# Design review: a helical minibinder against YedD

The starting design was a 79-residue minibinder with three helices, modelled against the lipoprotein YedD from Cronobacter dublinensis. Every structure here was predicted and every binding outcome was inferred from those predictions; nothing was measured.

Target sequence: MKKIALGLMMLGLSGCVQVENYNEVVKTPPPAGIAGYWQSNGPQSKLVSPQAIASLVVMPAGDTLDCRQWQRVIALPGKLMRRDNDLYNVTSKLEVYSIAREGDTLEYAGMTLKRVDRPTTECADFLAKNPLDTPLP

Starting binder sequence: SPIFNYLKKITEELGKIIVEKFPPQKNPSPEIIKLFKEVLRQSKEIKKELAKMPDSDEVNDLKNFVRLAIDNSEYLLEQ

Computed backbone of the complex, before any changes:
């Protein structure tokens, strides 16, 4: 039996997982190997400069930071959410992005992210001023 | 698709405006504020139309740019 039922369900959800109430999102701890600092291997879009990279911070408790730099650094806190065995980041502006681990990389928002030991200088400066709520008890 | 190509063209034009006109300092002029209110309005409309499209590399590339356009325009206008 091919994955026709899964394919139909994914087609029904294609590009369209939505969240209407951020406060009702049930935060999930990340699966093994997903916590950490992740960074795009180039610009977020072909339409922006090479320095316009994206970072994703995933904390052990499931808090996230989606940090995008272009004209300014704009960082959105978020929650890791599981829906039907799929993993998502839900930002405080209600943007929903699927996350899939592919070996040593993450697929996130149509970008391939590599693990890094520390955020970009720009995103690290934001984190220093705005620590995530639950890094450690 | 013809709709995607239309959205892509408008998005590219908005990108040129943002790169050229985004002020280096705070305190944007009233003319810049008016311009970026329109950039924000159009970017949100494009976001709505892209959300109707199935995922693909090209659609995701444009979604990422449109989010940058919205976020940077909102940052500017909140000052």

Helix 3 supplied most of the interface. Near its beginning, Asp61 hydrogen-bonded to target Ser45 and Lys46, and Asn64 to the backbone of target Gln44 and Ala109. Phe65 and Leu68 together covered a hydrophobic patch formed by target loop residues Leu47, Val48 and Trp70. Binder Arg67, Asp71 and Glu74 formed salt bridges, while Asn72 and Tyr75 met the target stretch from Gln71 to Ile74. Outside this helix, binder Glu12, Ile18, Phe22 and Lys47 also reached the target.

## p.Leu68Val

Replacing Leu68 in helix 3 with valine was predicted to impair binding severely. Leucine had rested against target Gln44, Val48 and Trp70, whereas valine reached only Val48. Binder Ile18 and Phe65 also lost contact with Trp70. The shorter, β-branched side chain probably left the hydrophobic patch underfilled. The starting design remained the reference, the best design so far and the parent of the next mutant.

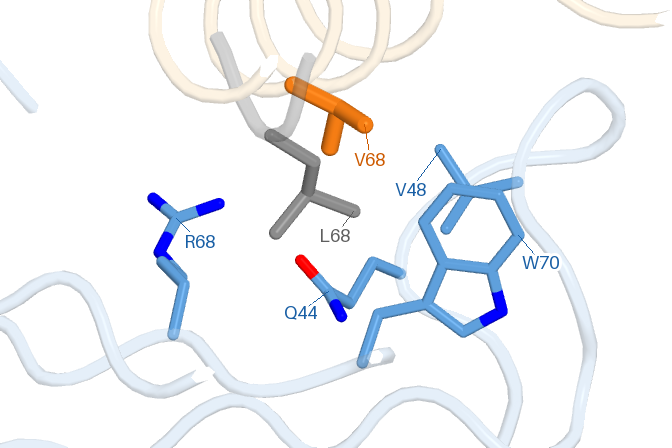
The p.Leu68Val site, with the old side chain in gray, the new one in orange and target Gln44, Val48, Arg68 and Trp70 in blue. Here and below, any dashes link polar atoms that lie close in one sampled model; the text follows the consensus of the predictions, so the two can differ.

## p.Asp61Gln

With glutamine at position 61 in helix 3, computed binding went down sharply. Aspartate had held the target loop through hydrogen bonds to Ser45 and the backbone of Lys46. Glutamine kept none of these and only grazed target Gly110, and the binder shifted. A short carboxylate is well suited to accepting hydrogen bonds from a loop, an arrangement that the longer, neutral amide apparently could not reproduce.

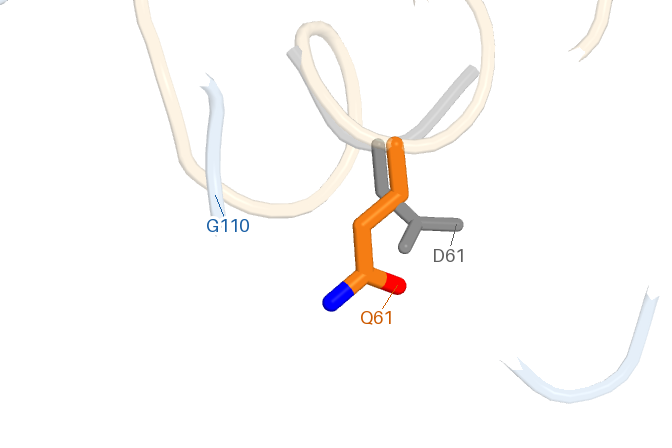
The p.Asp61Gln replacement near target Gly110, with the old binder superimposed on the new pose.

## p.Ile18Val

The calculation disfavored valine in place of Ile18 in helix 1. Isoleucine had leaned on target Trp70, but valine, one carbon smaller, had no consistent partner on the target. Binder Phe65 lost its Trp70 contact too, which suggested that helices 1 and 3 enclosed the indole ring jointly and needed enough reach at position 18 to do so.

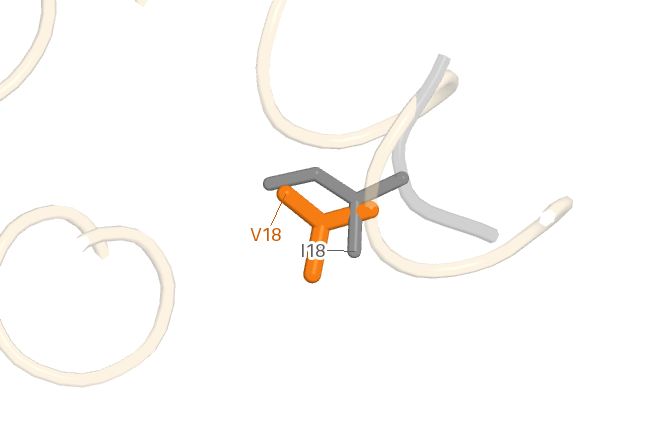
The p.Ile18Val replacement, with the old binder overlaid on the new pose and no target residue near enough to draw.

## p.Lys44Arg and p.Pro54Lys

Predicted affinity was higher when binder Lys44 in helix 2 became arginine and Pro54 in the following loop became lysine. Neither position touched the target consistently before or after, so the contacts did not explain the gain. An effect on the binder's own conformation or charge was possible, but neither replacement could be credited alone. Both were carried forward in the new reference.

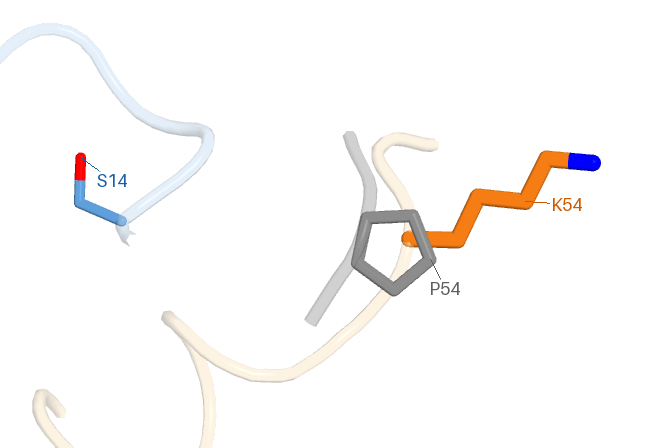
The p.Pro54Lys replacement, shown with target Ser14.

## p.Asn60Thr and p.Asp61Pro

Threonine at 60 combined with proline at 61, early in helix 3, lowered computed binding. Threonine lay against target Gly110 as asparagine had. Proline gave up all of aspartate's interactions with target Ser45 and Lys46, and binder Asn64 lost its hydrogen bond to the target's Gln44 backbone. Lacking both a polar side chain and a backbone NH, proline was the likelier cause, although it was not tested separately.

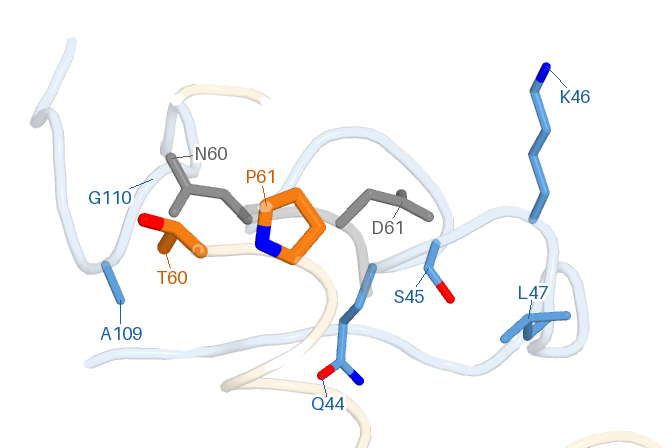
The p.Asn60Thr and p.Asp61Pro replacements beside target Gln44, Ser45, Lys46, Leu47, Ala109 and Gly110.

## p.Gly15Ala

Alanine in place of Gly15 in helix 1 was predicted to improve binding. The position stayed at the margin of the interface, with glycine brushing target Trp70 and alanine brushing Leu47. Such light contact explained little, but alanine favors helix formation more than glycine does and may have steadied helix 1 beside the hydrophobic patch. This mutant became the reference.

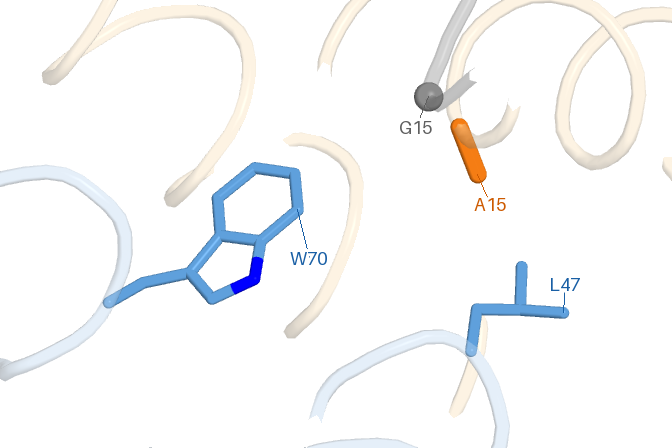
The p.Gly15Ala replacement with target Leu47 and Trp70.

## p.Arg67Leu

Changing Arg67 in helix 3 to leucine gave lower predicted affinity. Arginine had formed a salt bridge with target Asp66 and a hydrogen bond to Tyr97, despite lying against the target's positively charged Arg68. Leucine instead settled against target Arg68, Ile74, Leu76 and Glu95, and the pose moved. The added packing seemingly did not repay the loss of polar interactions with these strands.

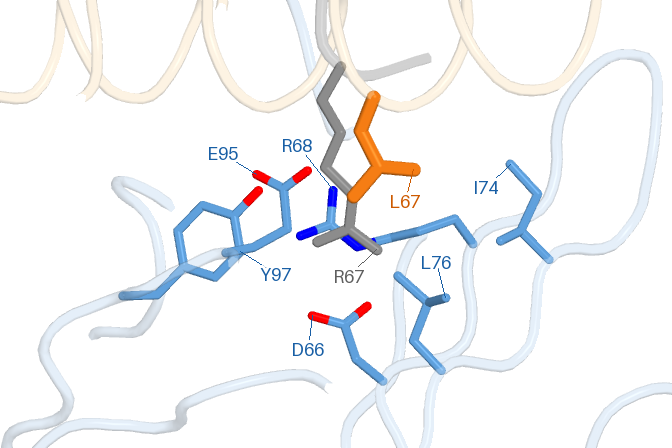
The p.Arg67Leu replacement among target Asp66, Arg68, Ile74, Leu76, Glu95 and Tyr97.

## p.Glu12Ile

Computed binding went down with isoleucine at position 12 in helix 1. Both side chains touched target Leu47, so the more hydrophobic one found no new partner. Elsewhere, binder Thr11 gained contact with Leu47, while Phe22 and Pro23 lost theirs with target Arg72. The local contacts did not account for the result, although a β-branched residue may have suited this helical position less well.

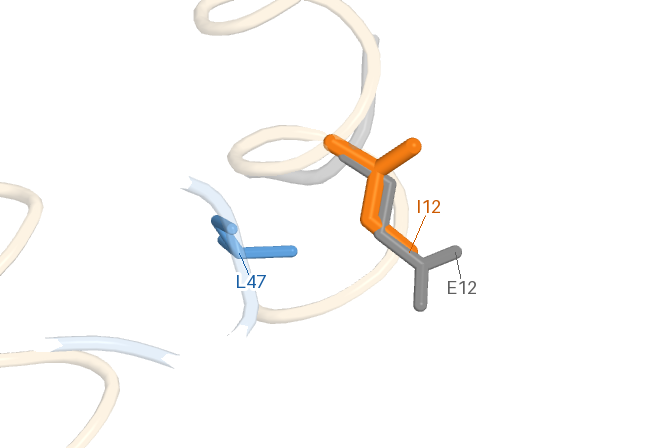
The p.Glu12Ile replacement next to target Leu47.

## p.Tyr75His

Histidine in place of Tyr75, near the end of helix 3, was strongly disfavored by the calculation. Tyrosine had spanned target Arg72 and Ile74, whereas histidine kept only Arg72. The binder shifted, and its loop residues Phe22 and Pro23 disengaged from that arginine. The larger, less polar tyrosine ring probably helped seat this end of the binder by reaching Ile74.

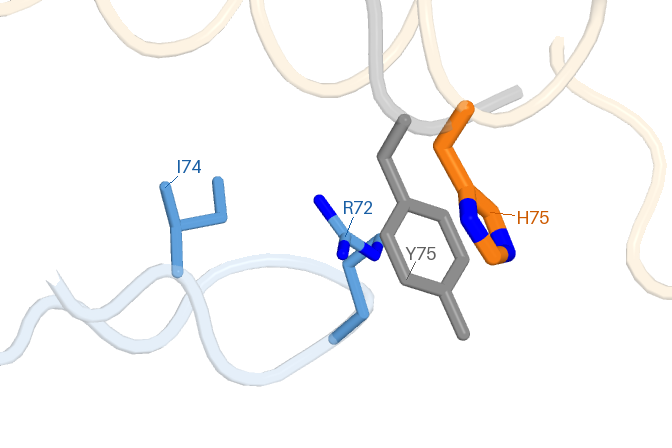
The p.Tyr75His replacement with target Arg72 and Ile74.

## p.Phe22Leu and p.Asn64Leu

Leucines at both loop position 22 and helix 3 position 64 made predicted affinity much lower. Leu22 still met target Gln71 and Arg72, and Leu64 still met Gln44 and Met111. However, the hydrogen bond from Asn64 to the backbone of target Ala109 disappeared, as did the salt bridge from binder Asp71 to target Lys93. Leaving a backbone group without its partner was a plausible cost, but the effects of the two replacements could not be separated.

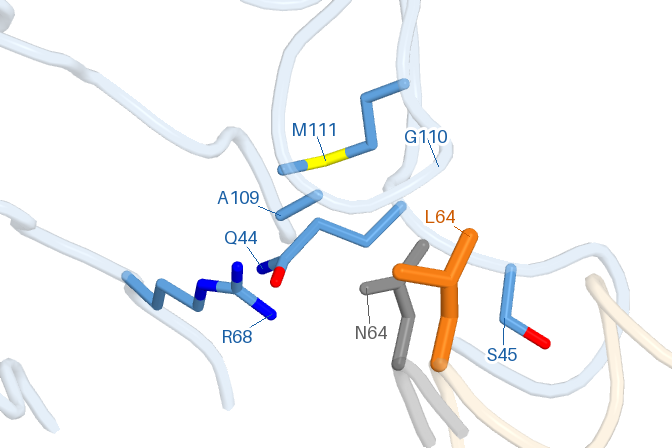
The p.Asn64Leu replacement among target Gln44, Ser45, Arg68, Ala109, Gly110 and Met111.

## p.Asp61Glu

Lengthening binder Asp61 to glutamate was predicted to impair binding greatly. Glutamate kept the charge and still hydrogen-bonded to target Ser45 and the Lys46 backbone, but a backbone hydrogen bond with Ser45 was lost. The pose changed, and distant contacts from binder Ile18, Phe22 and Pro23 to target Gln71 and Arg72 fell away. Together with the glutamine mutant, this suggested that the site could not take an extra methylene without displacing the binder.

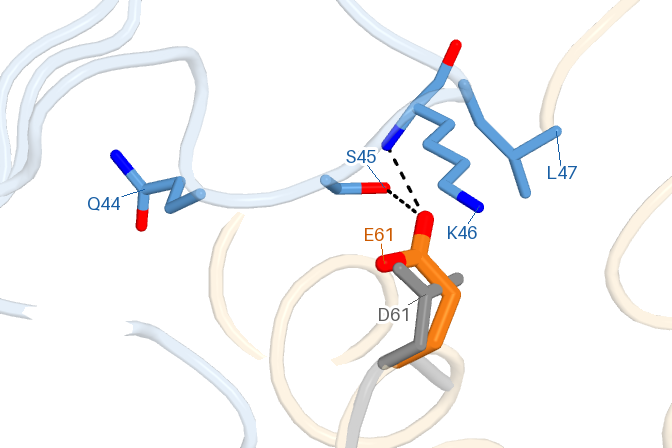
The p.Asp61Glu replacement beside target Gln44, Ser45, Lys46 and Leu47, with the old binder aligned to the new pose.

## p.Thr11Trp and p.Phe22Leu

Computed binding fell steeply when Thr11 in helix 1 became tryptophan and Phe22 became leucine. Threonine had skimmed target Leu47, but tryptophan made no lasting contact. In the altered pose, Leu22 reached neither target Gln71 nor Arg72, and binder Phe65 left target Trp70. The bulky indole may have fitted poorly. Leu22 had now appeared in two strongly disfavored pairs, however, so it was also suspect.

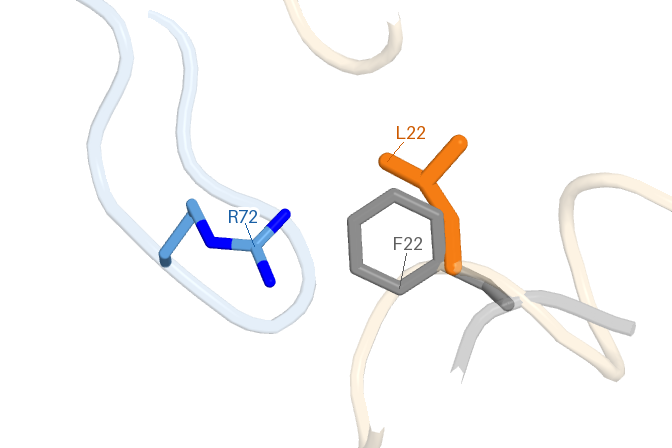
The p.Phe22Leu replacement and target Arg72, with the old binder superimposed on the new pose.

## p.Arg67Ala

Trimming binder Arg67 to alanine caused a large drop in predicted affinity. The salt bridge to target Asp66, the hydrogen bond to Tyr97 and the packing against Arg68 all vanished, leaving faint contact with Glu95 and Tyr97 in a shifted pose. The penalty exceeded that of leucine, plausibly because alanine surrendered bulk as well as polar interactions.

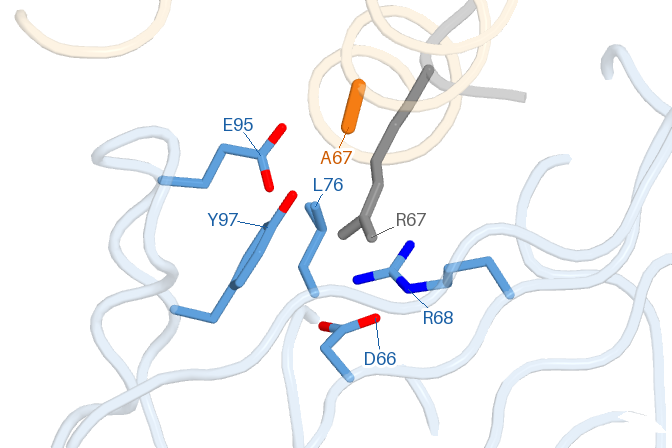
The p.Arg67Ala replacement facing target Asp66, Arg68, Leu76, Glu95 and Tyr97.

## p.Leu68Asp

The calculation heavily disfavored aspartate at position 68 in helix 3. Where leucine had fitted against target Gln44, Val48 and Trp70, aspartate made only glancing contact with Gln44, Val48 and Ile74. Removing water from a carboxylate beside nonpolar groups is costly. As with valine, the Trp70 contact was lost, reinforcing the inference that this site needed both leucine's reach and its hydrophobicity.

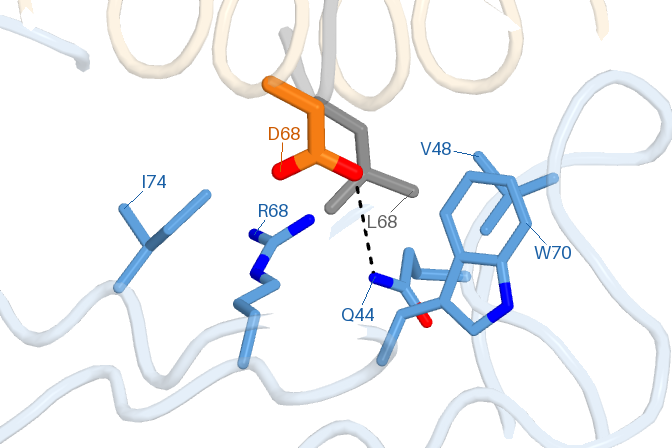
The p.Leu68Asp replacement with target Gln44, Val48, Arg68, Trp70 and Ile74.

## p.Thr11Leu

Computed binding went up when leucine replaced Thr11 in helix 1. Both residues only grazed target Leu47, so no new contact explained the gain. Leucine has a higher helix propensity than threonine and may also have suited the nonpolar surroundings without the bulk of tryptophan. The replacement joined Ala15, Arg44 and Lys54 in the reference.

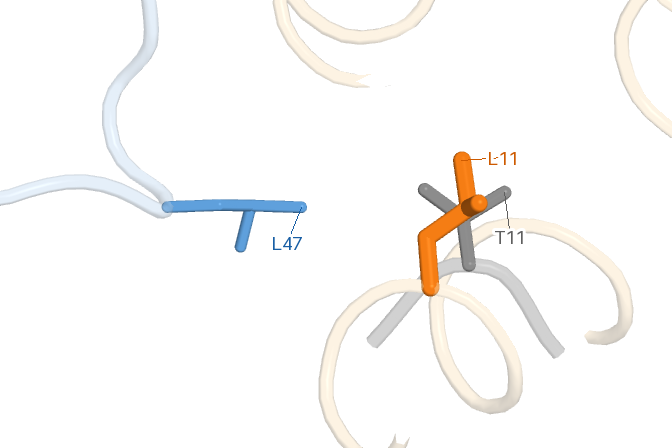
The p.Thr11Leu replacement near target Leu47.

## p.Ile18Met and p.Phe22Asp

Methionine at 18 in helix 1 with aspartate at 22 in the next loop left predicted affinity about the same. Met18 preserved the packing against target Trp70 and made a backbone hydrogen bond with Gln71. Asp22 stayed against Gln71 and formed a salt bridge with target Arg72. Meanwhile, binder Pro23 and Asn72 lost backbone-mediated hydrogen bonds with that target loop. Gains and losses may have cancelled, and the reference was kept.

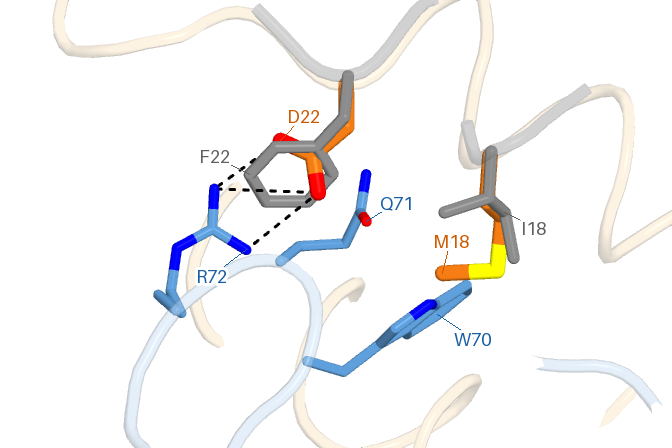
The p.Ile18Met and p.Phe22Asp replacements beside target Trp70, Gln71 and Arg72.

## p.Ala15Met and p.Tyr75Arg

The mutant with methionine at 15 in helix 1 and arginine at 75 in helix 3 had far lower predicted affinity. Met15 made firmer contact with target Trp70 than alanine had. Arg75 abandoned tyrosine's packing against target Arg72 and Ile74 and placed a positive charge close to Arg72. Repulsion and lost packing were plausible causes, the latter in line with the histidine mutant, but crowding by methionine could not be excluded.

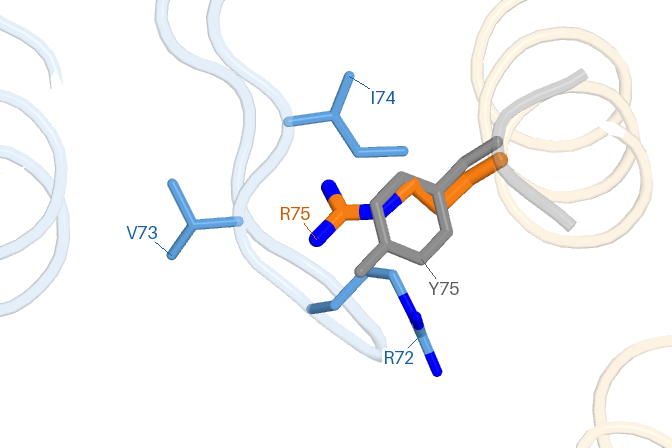
The p.Tyr75Arg replacement with target Arg72, Val73 and Ile74, the old binder overlaid on the new pose.

## p.Phe65Tyr and p.Arg67Trp

Tyrosine at 65 and tryptophan at 67, both in helix 3, were together predicted to impair binding severely. Tyr65 retained phenylalanine's contacts with target Leu47, Val48 and Trp70. Trp67 covered target Arg68, Ile74, Leu76 and Glu95 and hydrogen-bonded to Glu95 and Tyr97. The salt bridge to target Asp66 was gone, as was the one from binder Lys47 to Glu95. The lost charge pairs, a hydroxyl in the hydrophobic patch, or both may have been responsible.

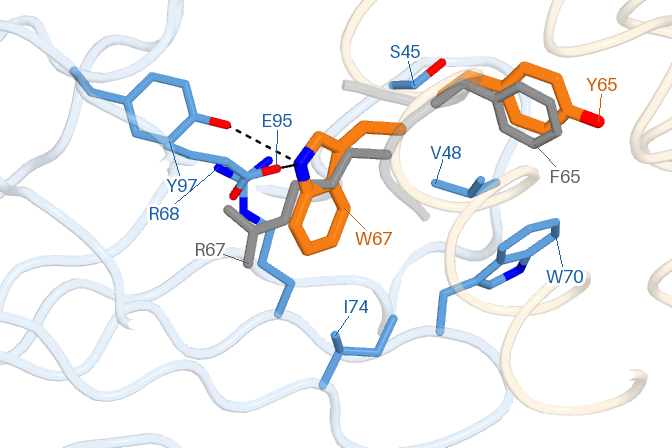
The p.Phe65Tyr and p.Arg67Trp replacements among target Ser45, Val48, Arg68, Trp70, Ile74, Glu95 and Tyr97.

## p.Thr11Leu, p.Gly15Ala, p.Lys44Arg and p.Pro54Lys together

The best design overall carried these four replacements. Its computed binding was far better than that of the starting design, and its interface was predicted with confidence.

Final binder sequence: SPIFNYLKKILEELAKIIVEKFPPQKNPSPEIIKLFKEVLRQSREIKKELAKMKDSDEVNDLKNFVRLAIDNSEYLLEQ

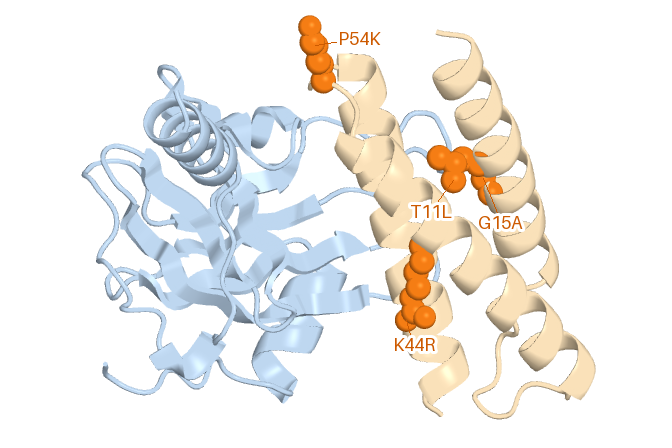
The whole final complex, with the target in pale blue, the binder in pale orange and the side chains that differ from the start as orange spheres.

## What the predictions favored against YedD

The gains came from positions with little or no target contact: the helix-favoring, nonpolar Leu11 and Ala15, and the Arg44 and Lys54 pair. Helix 3 carried the interface, and every mutant that altered it was disfavored.

Along that helix, the predictions favored a short carboxylate at 61 for target Ser45 and Lys46, arginine at 67 for Asp66 and Tyr97, leucine at 68 for Val48 and Trp70, and tyrosine at 75 across Arg72 and Ile74. They were also consistent with keeping a hydrogen-bonding Asn64 and a nonpolar aromatic Phe65, though these binder residues were changed only in double mutants. Beside the helix, they preferred a side chain at 18 long enough to reach target Trp70, and rated Ile18 with Phe22 about equal to Met18 with Asp22.

The changes to avoid, by the same predictions, were lengthening Asp61, shortening or charging Leu68, shortening Ile18, putting isoleucine at 12, giving up the reach from Tyr75 to target Ile74, and trading the salt bridge of Arg67 for hydrophobic bulk.